Researcher: A phenylalanine in the target's terminal loop marks this site on a DUF924 domain-containing protein from Pseudomonadota.

The target sequence is: MTDAGIATPADILAFWRGVGRDGWYKRNDAFDAEISGRFLATWQKAAAGELSSWEASDDGALALTIVLDQFPRNMFRDDPKTFSSDALAREVAGRAIDRGVDARVDPLLREFLYLPFMHSEHLADQQRCVALFSEYGGGHPQNLKYAEDHADIIRRFGRFPHRNRVLGRQTTPDEQAFLDSGGFSG

The starting minibinder is: SDLTPEERAELEAALAYLEENRGKPASYDRLEEDAAIVKRMIERSRDPETLERLKRVYGRVRIYEVFAFSDGGDDESLEALIASLKELIAALER

This is the structural model for those sequences.
């Protein structure tokens, strides 16, 4: 019995590489619909832990991380489900990094092994993300700056205030001031 | 307002770009350019009301960039940025 409609690691990486930075980090409804139409079933299996065999290869671990960390952000906007596989993505990425996968994968895509830590509301994960971008780089030259920005937010608030509405969390006055003015400069 | 006509035109171009590209990816390079332009205006301006509005715009560009990078964008932060640009530009007209 084939798993018709389940992507392979190669399918995921070819797709993601073809999108490029101009498509990765932006809201785009047509792109979101494409990801949902093509990869929802793949994400469902990944989130259920049914694609752990992908971790047997460098490209499989990278592809699985992208599916778990990136695709929910396209498929489930304004929905707590956006974050539902973040913890598993960090586990997969952490095991891959511990084996040196980030040093061996396509440098264009290396950053996606680090992003699960940037998405964490735990300060230690944020600090790990900053360290990883500091040592290995890859991708856009501003990635370290963005990693530092995210770590500063978690150091300051212990969580990401922009997620409060979606997660049903009450925004504090200090968080609201940050959201209203950015808080990134004096 | 102590913004020059050239500075005003830069703000108007930034607003037009964001409005034209609602629902489409904003250029990463363009957002960085807009943030730098507003920051230079902040460093020069001495009018307290203009400074308050410029700082709000600057912060909202930075927030939108961060959300675009980490969580795939956010309509609320984009609309807040657009609104703050409109408020700033309207205030320049008196």
């Amino acid at each position: 019995m084939t798993d018709a409609g389940i992507a392979t690691p190669a399918d995921i990486l070819a797709f993601w590489r073809g999108v490029g930075r101009d498509g990765w980090y932006k809201r785009n409804d047509a792109f979101d619909a494409e990801i949902s139409g093509r990869f929802l079933a793949t994400w469902q299996k990944a989130a259920a832990g049914e694609l752990s065999s992908w971790e047997a290869s460098d490209d499989g671990a990278l592809a699985l991380t992208i599916v778990l960390d990136q695709f929910p952000r396209n498929m489930f906007r304004d929905d707590p489900k956006t974050f539902s596989s973040d913890a598993l993505a960090r586990e997969v990425a952490g095991r891959a990094i511990d084996r040196g996968v980030d040093a061996r994968v396509d440098p264009l895509l290396r950053e996606f092994l680090y992003l699960p830590f940037m998405h964490s509301e735990h300060l230690a994960d944020q600090q790990r993300c900053v360290a990883l971008f500091s040592e290995y780089g890859g991708g856009h030259p501003q990635n370290l700056k963005y990693a530092e920005d995210h770590a500063d937010i978690i150091r300051r608030f212990g969580r990401f205030p922009h997620r409060n509405r979606v997660l049903g969390r009450q925004t504090t006055p200090d968080e609201q001031a940050f959201l209203d003015s950015g808080g990134f400069s004096g | 307002s102590d913004l020059t006509p050239e500075e005003r035109a830069e703000l108007e171009a930034a607003l037009a770009y964001l409005e034209e590209n609602r629902g489409k990816p904003a250029s990463y390079d363009r957002l960085e350019e807009d943030a730098a332009i507003v920051k230079r205006m902040i460093e020069r301006s001495r009018d307290p009301e203009t400074l308050e509005r410029l700082k709000r715009v600057y912060g909202r560009v930075r927030i939108y960039e961060v959300f675009a990078f980490s969580d795939g964008g956010d309509d609320e932060s984009l609309e807040a940025l657009i609104a703050s640009l409109k408020e700033l530009i309207a205030a320049l007209e008196r």

How do they meet?

Modeller: Mainly through the binder's third helix, which touches that phenylalanine, Phe184, along with target Tyr146, His150 and His162. All structures and binding outcomes here are computed predictions, not measurements.

Researcher: Is the variant with binder Tyr28 to Phe and Ile63 to Leu worse at binding?

Modeller: No, it is predicted to be better, and both substitutions stay. Phe28, in the second helix, loses the hydrogen bond to target Tyr146 but lies against Arg21, Tyr25 and Tyr146. Leu63, in the third, adds target Leu179 to its contacts around Phe184. Either could improve the nonpolar fit.

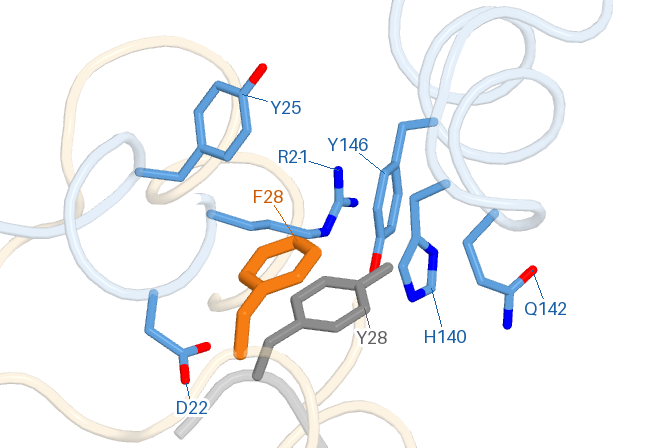
Binder Tyr28 to Phe, old side chain gray and new orange, with target residues including Arg21, Tyr25 and Tyr146 in blue. Throughout, dashed lines are the polar contacts of just the one model drawn; only those that persist from model to model count as bonds in the text.

Researcher: Does the variant with Phe28 to Val and Val66 to Arg hold on more tightly?

Modeller: Seemingly not; its predicted grip stays similar, so neither is kept. Val28 retains only target Tyr25. Arg66 trades packing against target His150 and Phe184 for a salt bridge to Asp149, perhaps offsetting the losses.

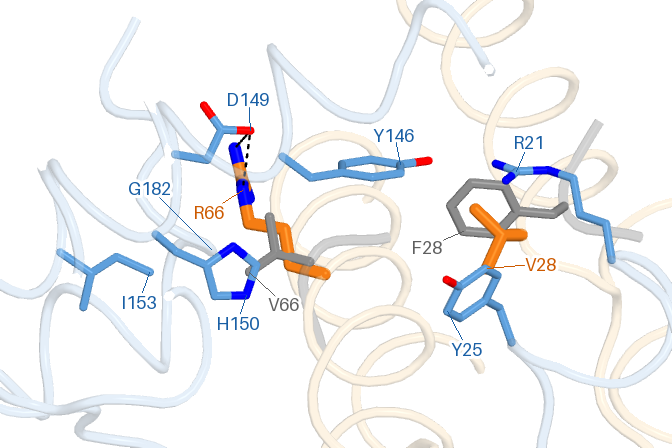
Phe28 to Val and Val66 to Arg, with target Tyr25, Asp149 and His150.

Researcher: Does the binder bind better with Phe69 to Val?

Modeller: No, about the same in the prediction, and Phe69 stays. Valine loses target Tyr25, Leu115 and Asn143, but gains His150 and a backbone hydrogen bond to His119. A ring seems dispensable here.

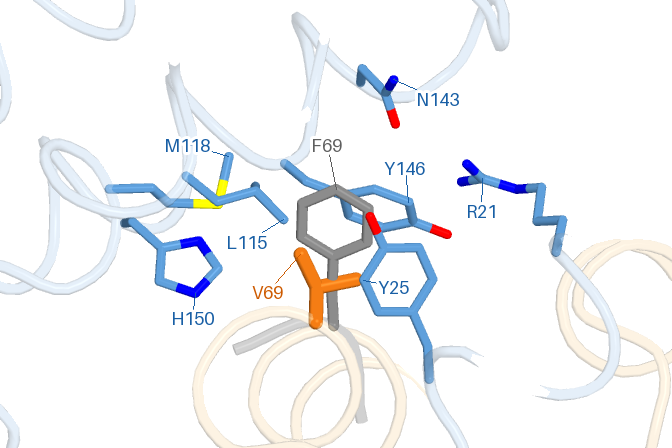
Phe69 to Val, with target Tyr25, Met118, Tyr146 and His150.

Researcher: Any binding benefit from Leu63 to Tyr with Asp71 to Tyr?

Modeller: None. The pair is a large predicted liability and is dropped. The binder can no longer be placed reliably, so its new contacts are unknown. Asp71's salt bridges to target Arg73 and Arg163 require a charge tyrosine lacks, and either ring might crowd the site.

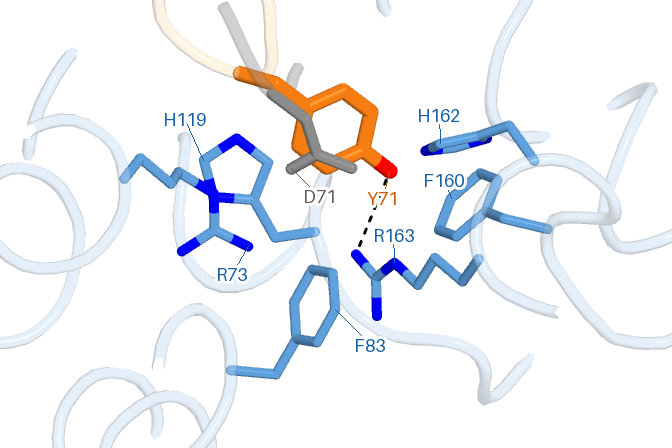
Asp71 to Tyr, with target Arg73, His162 and Arg163.

Researcher: Is Val66 to Phe with Ser70 to Gly worse than the best design so far?

Modeller: Yes, predicted binding is worse, and neither stays. Phe66 reaches further, to target Ile153, Phe160 and His162, but Gly70 loses hydrogen bonds to target His150 and Arg73. That loss, glycine's flexibility in a helix, or the ring's bulk could be responsible.

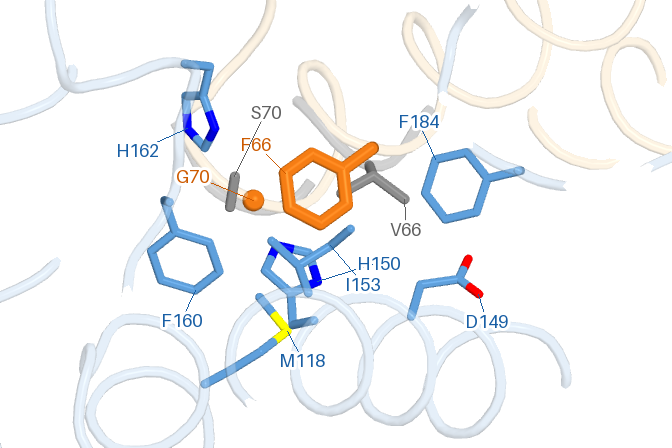
Val66 to Phe and Ser70 to Gly, with target His150, Ile153 and Phe160.

Researcher: Does the Glu32 to Pro variant hold on more tightly?

Modeller: Seemingly yes, by prediction, and it is carried forward. This second-helix position gives up a salt bridge to target Arg21 and hydrogen bonds to His140 and Tyr146, keeping only Gln142. Binder Glu65 now hydrogen-bonds to target Tyr146 instead of pairing with Lys145. These contacts don't readily explain the gain.

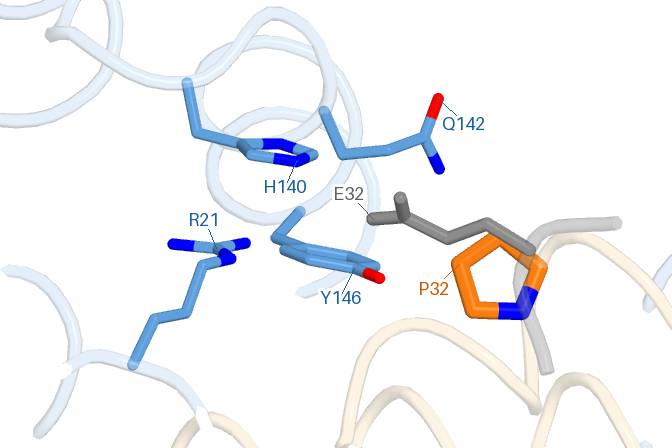
Glu32 to Pro, with target Arg21, His140, Gln142 and Tyr146.

Researcher: Is binding better with Gly73 to Pro?

Modeller: No, it is modelled as about the same, so glycine stays. Proline brings this binder loop against target Tyr25, Lys26 and Arg27, but neighbouring Gly72 loses backbone hydrogen bonds to target Arg27 and Arg77. The effects may cancel.

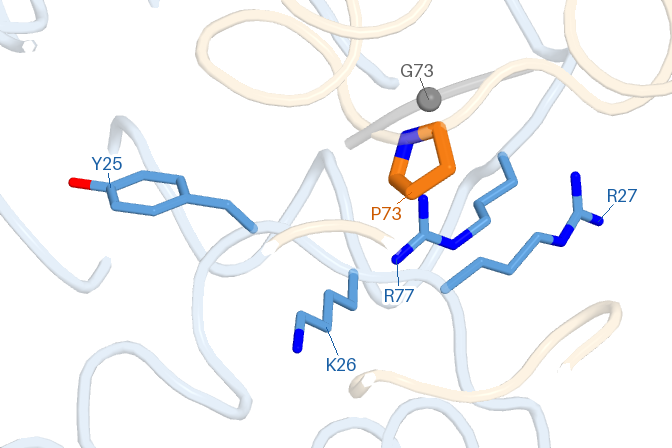
Gly73 to Pro, with target Tyr25, Lys26, Arg27 and Arg77.

Researcher: Any benefit from Arg62 to Val with Leu63 to Met?

Modeller: None. Predicted binding is far worse, and both are discarded. Val62 loses the salt bridge to target Asp149 and contact with Phe184, while Met63 keeps only target Phe178. Together they probably loosen the hold on the target's tail.

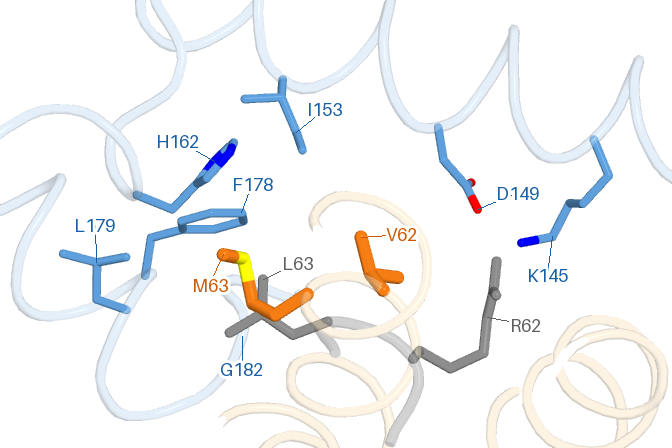
Arg62 to Val and Leu63 to Met, with target Asp149, Phe178 and Leu179.

Researcher: Is the variant with Ala26 to Val and Ala68 to Ser worse?

Modeller: No, it is predicted to be equivalent, and is not adopted. Loop position 26 exchanges packing against target Lys26 for a backbone hydrogen bond to it. Position 68 only grazes the target either way.

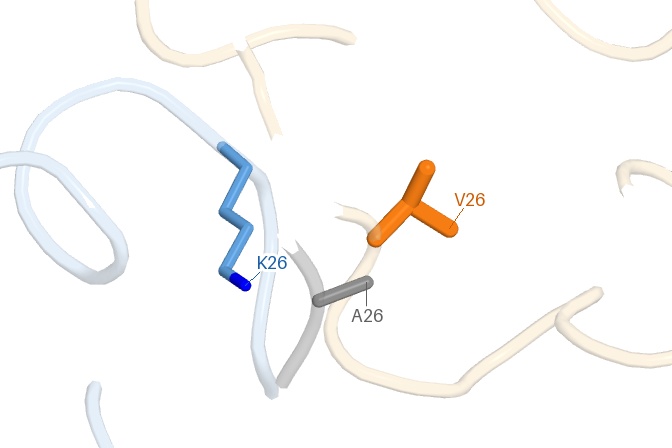
Ala26 to Val, with target Lys26.

Researcher: Does Asp71 to Asn with Gly73 to Ile tighten the hold?

Modeller: Seemingly not; the predicted grip loosens greatly, so neither stays. Neutral Asn71 replaces salt bridges to target Arg73 and Arg163 with a hydrogen bond to Arg163, and Ile73 finds no stable partner. Lost charge or a strained loop could explain it.

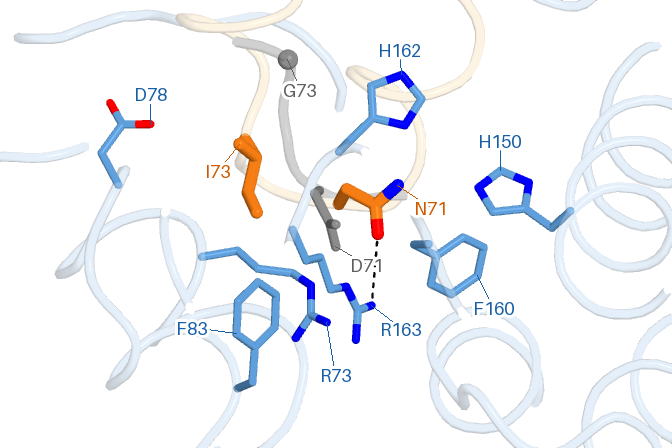
Asp71 to Asn and Gly73 to Ile, with target Arg73, His162 and Arg163.

Researcher: Does the binder bind better with Ala68 to Ser alone?

Modeller: Yes, better in the prediction, and it is kept. Serine still only brushes target Tyr25, though binder Phe67 gains contact with target Phe178, so the effect may be indirect. Val26 apparently masks this benefit when the two are paired.

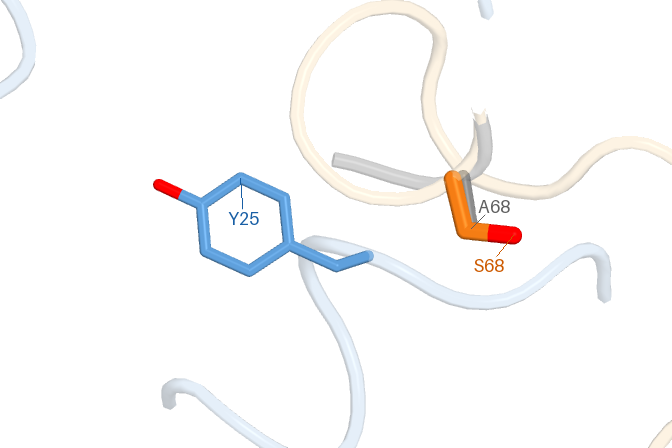
Ala68 to Ser, with target Tyr25.

Researcher: Any benefit from Phe69 to Ile with Ser70 to Asn?

Modeller: Yes, a predicted benefit, and both are carried forward. Like valine, Ile69 gains target His150 and a backbone bond to His119, but it also retains Tyr25. Asn70 keeps the hydrogen bond to target His150 and adds one to Arg163, as suits an amide that both donates and accepts. Neither substitution can be credited alone.

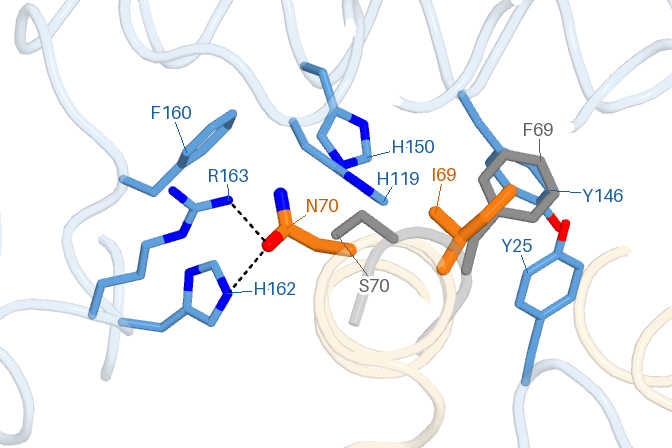
Phe69 to Ile and Ser70 to Asn, with target Tyr25, His119, His150 and Arg163.

Researcher: Is Ser27 to Arg with Asn70 to Leu worse than the best design so far?

Modeller: Yes, it is computed to bind worse, and is dropped. Arg27 makes fuller contact with target Asp22. Leu70 packs widely, including against target Met118 and Phe160, but loses the hydrogen bonds to His150 and Arg163. As with glycine, this suggests position 70 needs a polar side chain.

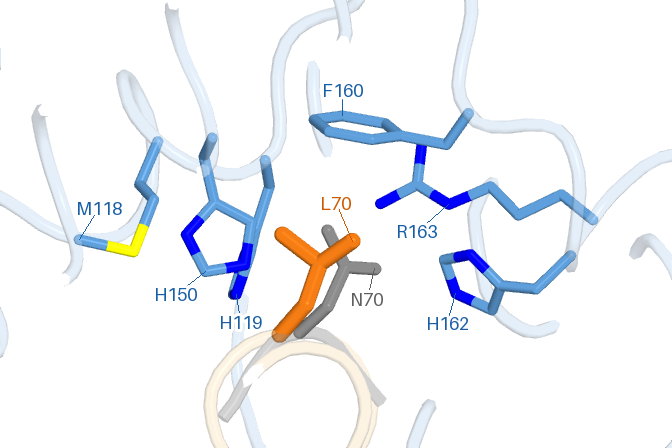
Asn70 to Leu, with target Met118, His150, Phe160 and Arg163.

Researcher: Does the variant with Phe28 to Tyr and Arg62 to Lys hold on more tightly?

Modeller: Seemingly not; its modelled grip is far looser, and neither is kept. Lys62 preserves the contacts with target Asp149 and Phe184. Tyr28 leaves target Arg21, Tyr25 and Tyr146 for Lys26 and Arg27. The hydroxyl may displace the ring, though lysine could also contribute.

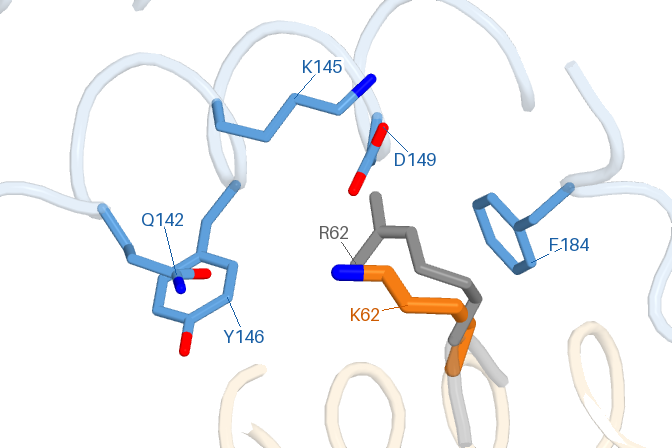
Arg62 to Lys, with target Lys145, Asp149 and Phe184.

Researcher: Is binding better with Phe67 to His?

Modeller: No, it is expected to be about the same, so Phe67 stays. Histidine keeps target His162 but loses Phe178 and Leu179, suggesting those contacts matter little from this position.

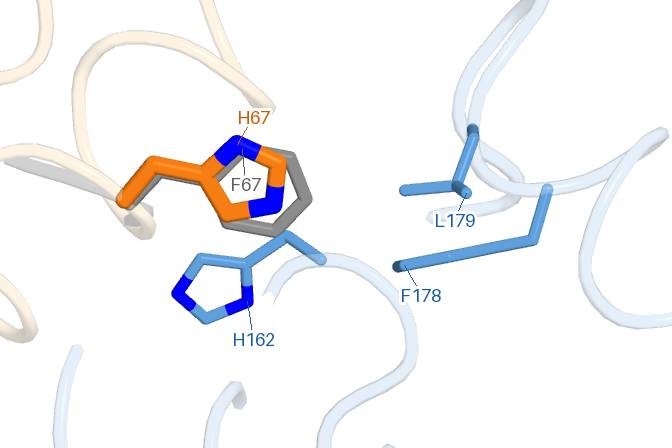
Phe67 to His, with target His162, Phe178 and Leu179.

Researcher: Which design is best overall?

Modeller: The one carrying Phe28, Pro32, Leu63, Ser68, Ile69 and Asn70. It is predicted to bind far better than the start, with a confidently modelled interface.

Its sequence is: SDLTPEERAELEAALAYLEENRGKPASFDRLPEDAAIVKRMIERSRDPETLERLKRVYGRVRLYEVFSINDGGDDESLEALIASLKELIAALER

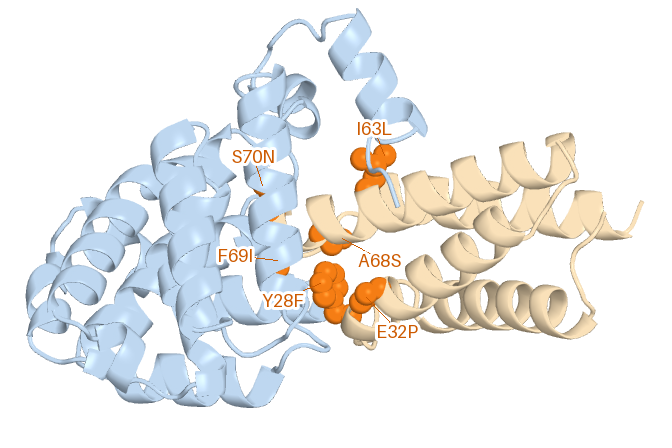
The final complex, target pale blue and binder pale orange, with side chains that differ from the start as orange spheres.

Researcher: What does this target want from a binder?

Modeller: The predictions favor a helix mixing nonpolar and polar contacts. Binder Leu63 and Val66 cover target Phe184, Ile69 lies against target Met118 and Tyr146, Arg62 pairs with target Asp149, and Asn70 hydrogen-bonds to target His150 and Arg163. Around these, they favor Phe28 against target Tyr25, Pro32, and the small, polar Ser68. They also favor keeping Asp71, although its salt bridges are absent from the final model.

The predictions argue against glycine or leucine at binder position 70, tyrosine at 28, and replacing Arg62, Leu63 or Asp71, though each warning rests on paired substitutions. Extra packing that comes with lost hydrogen bonds near the third helix's end brings no predicted gain.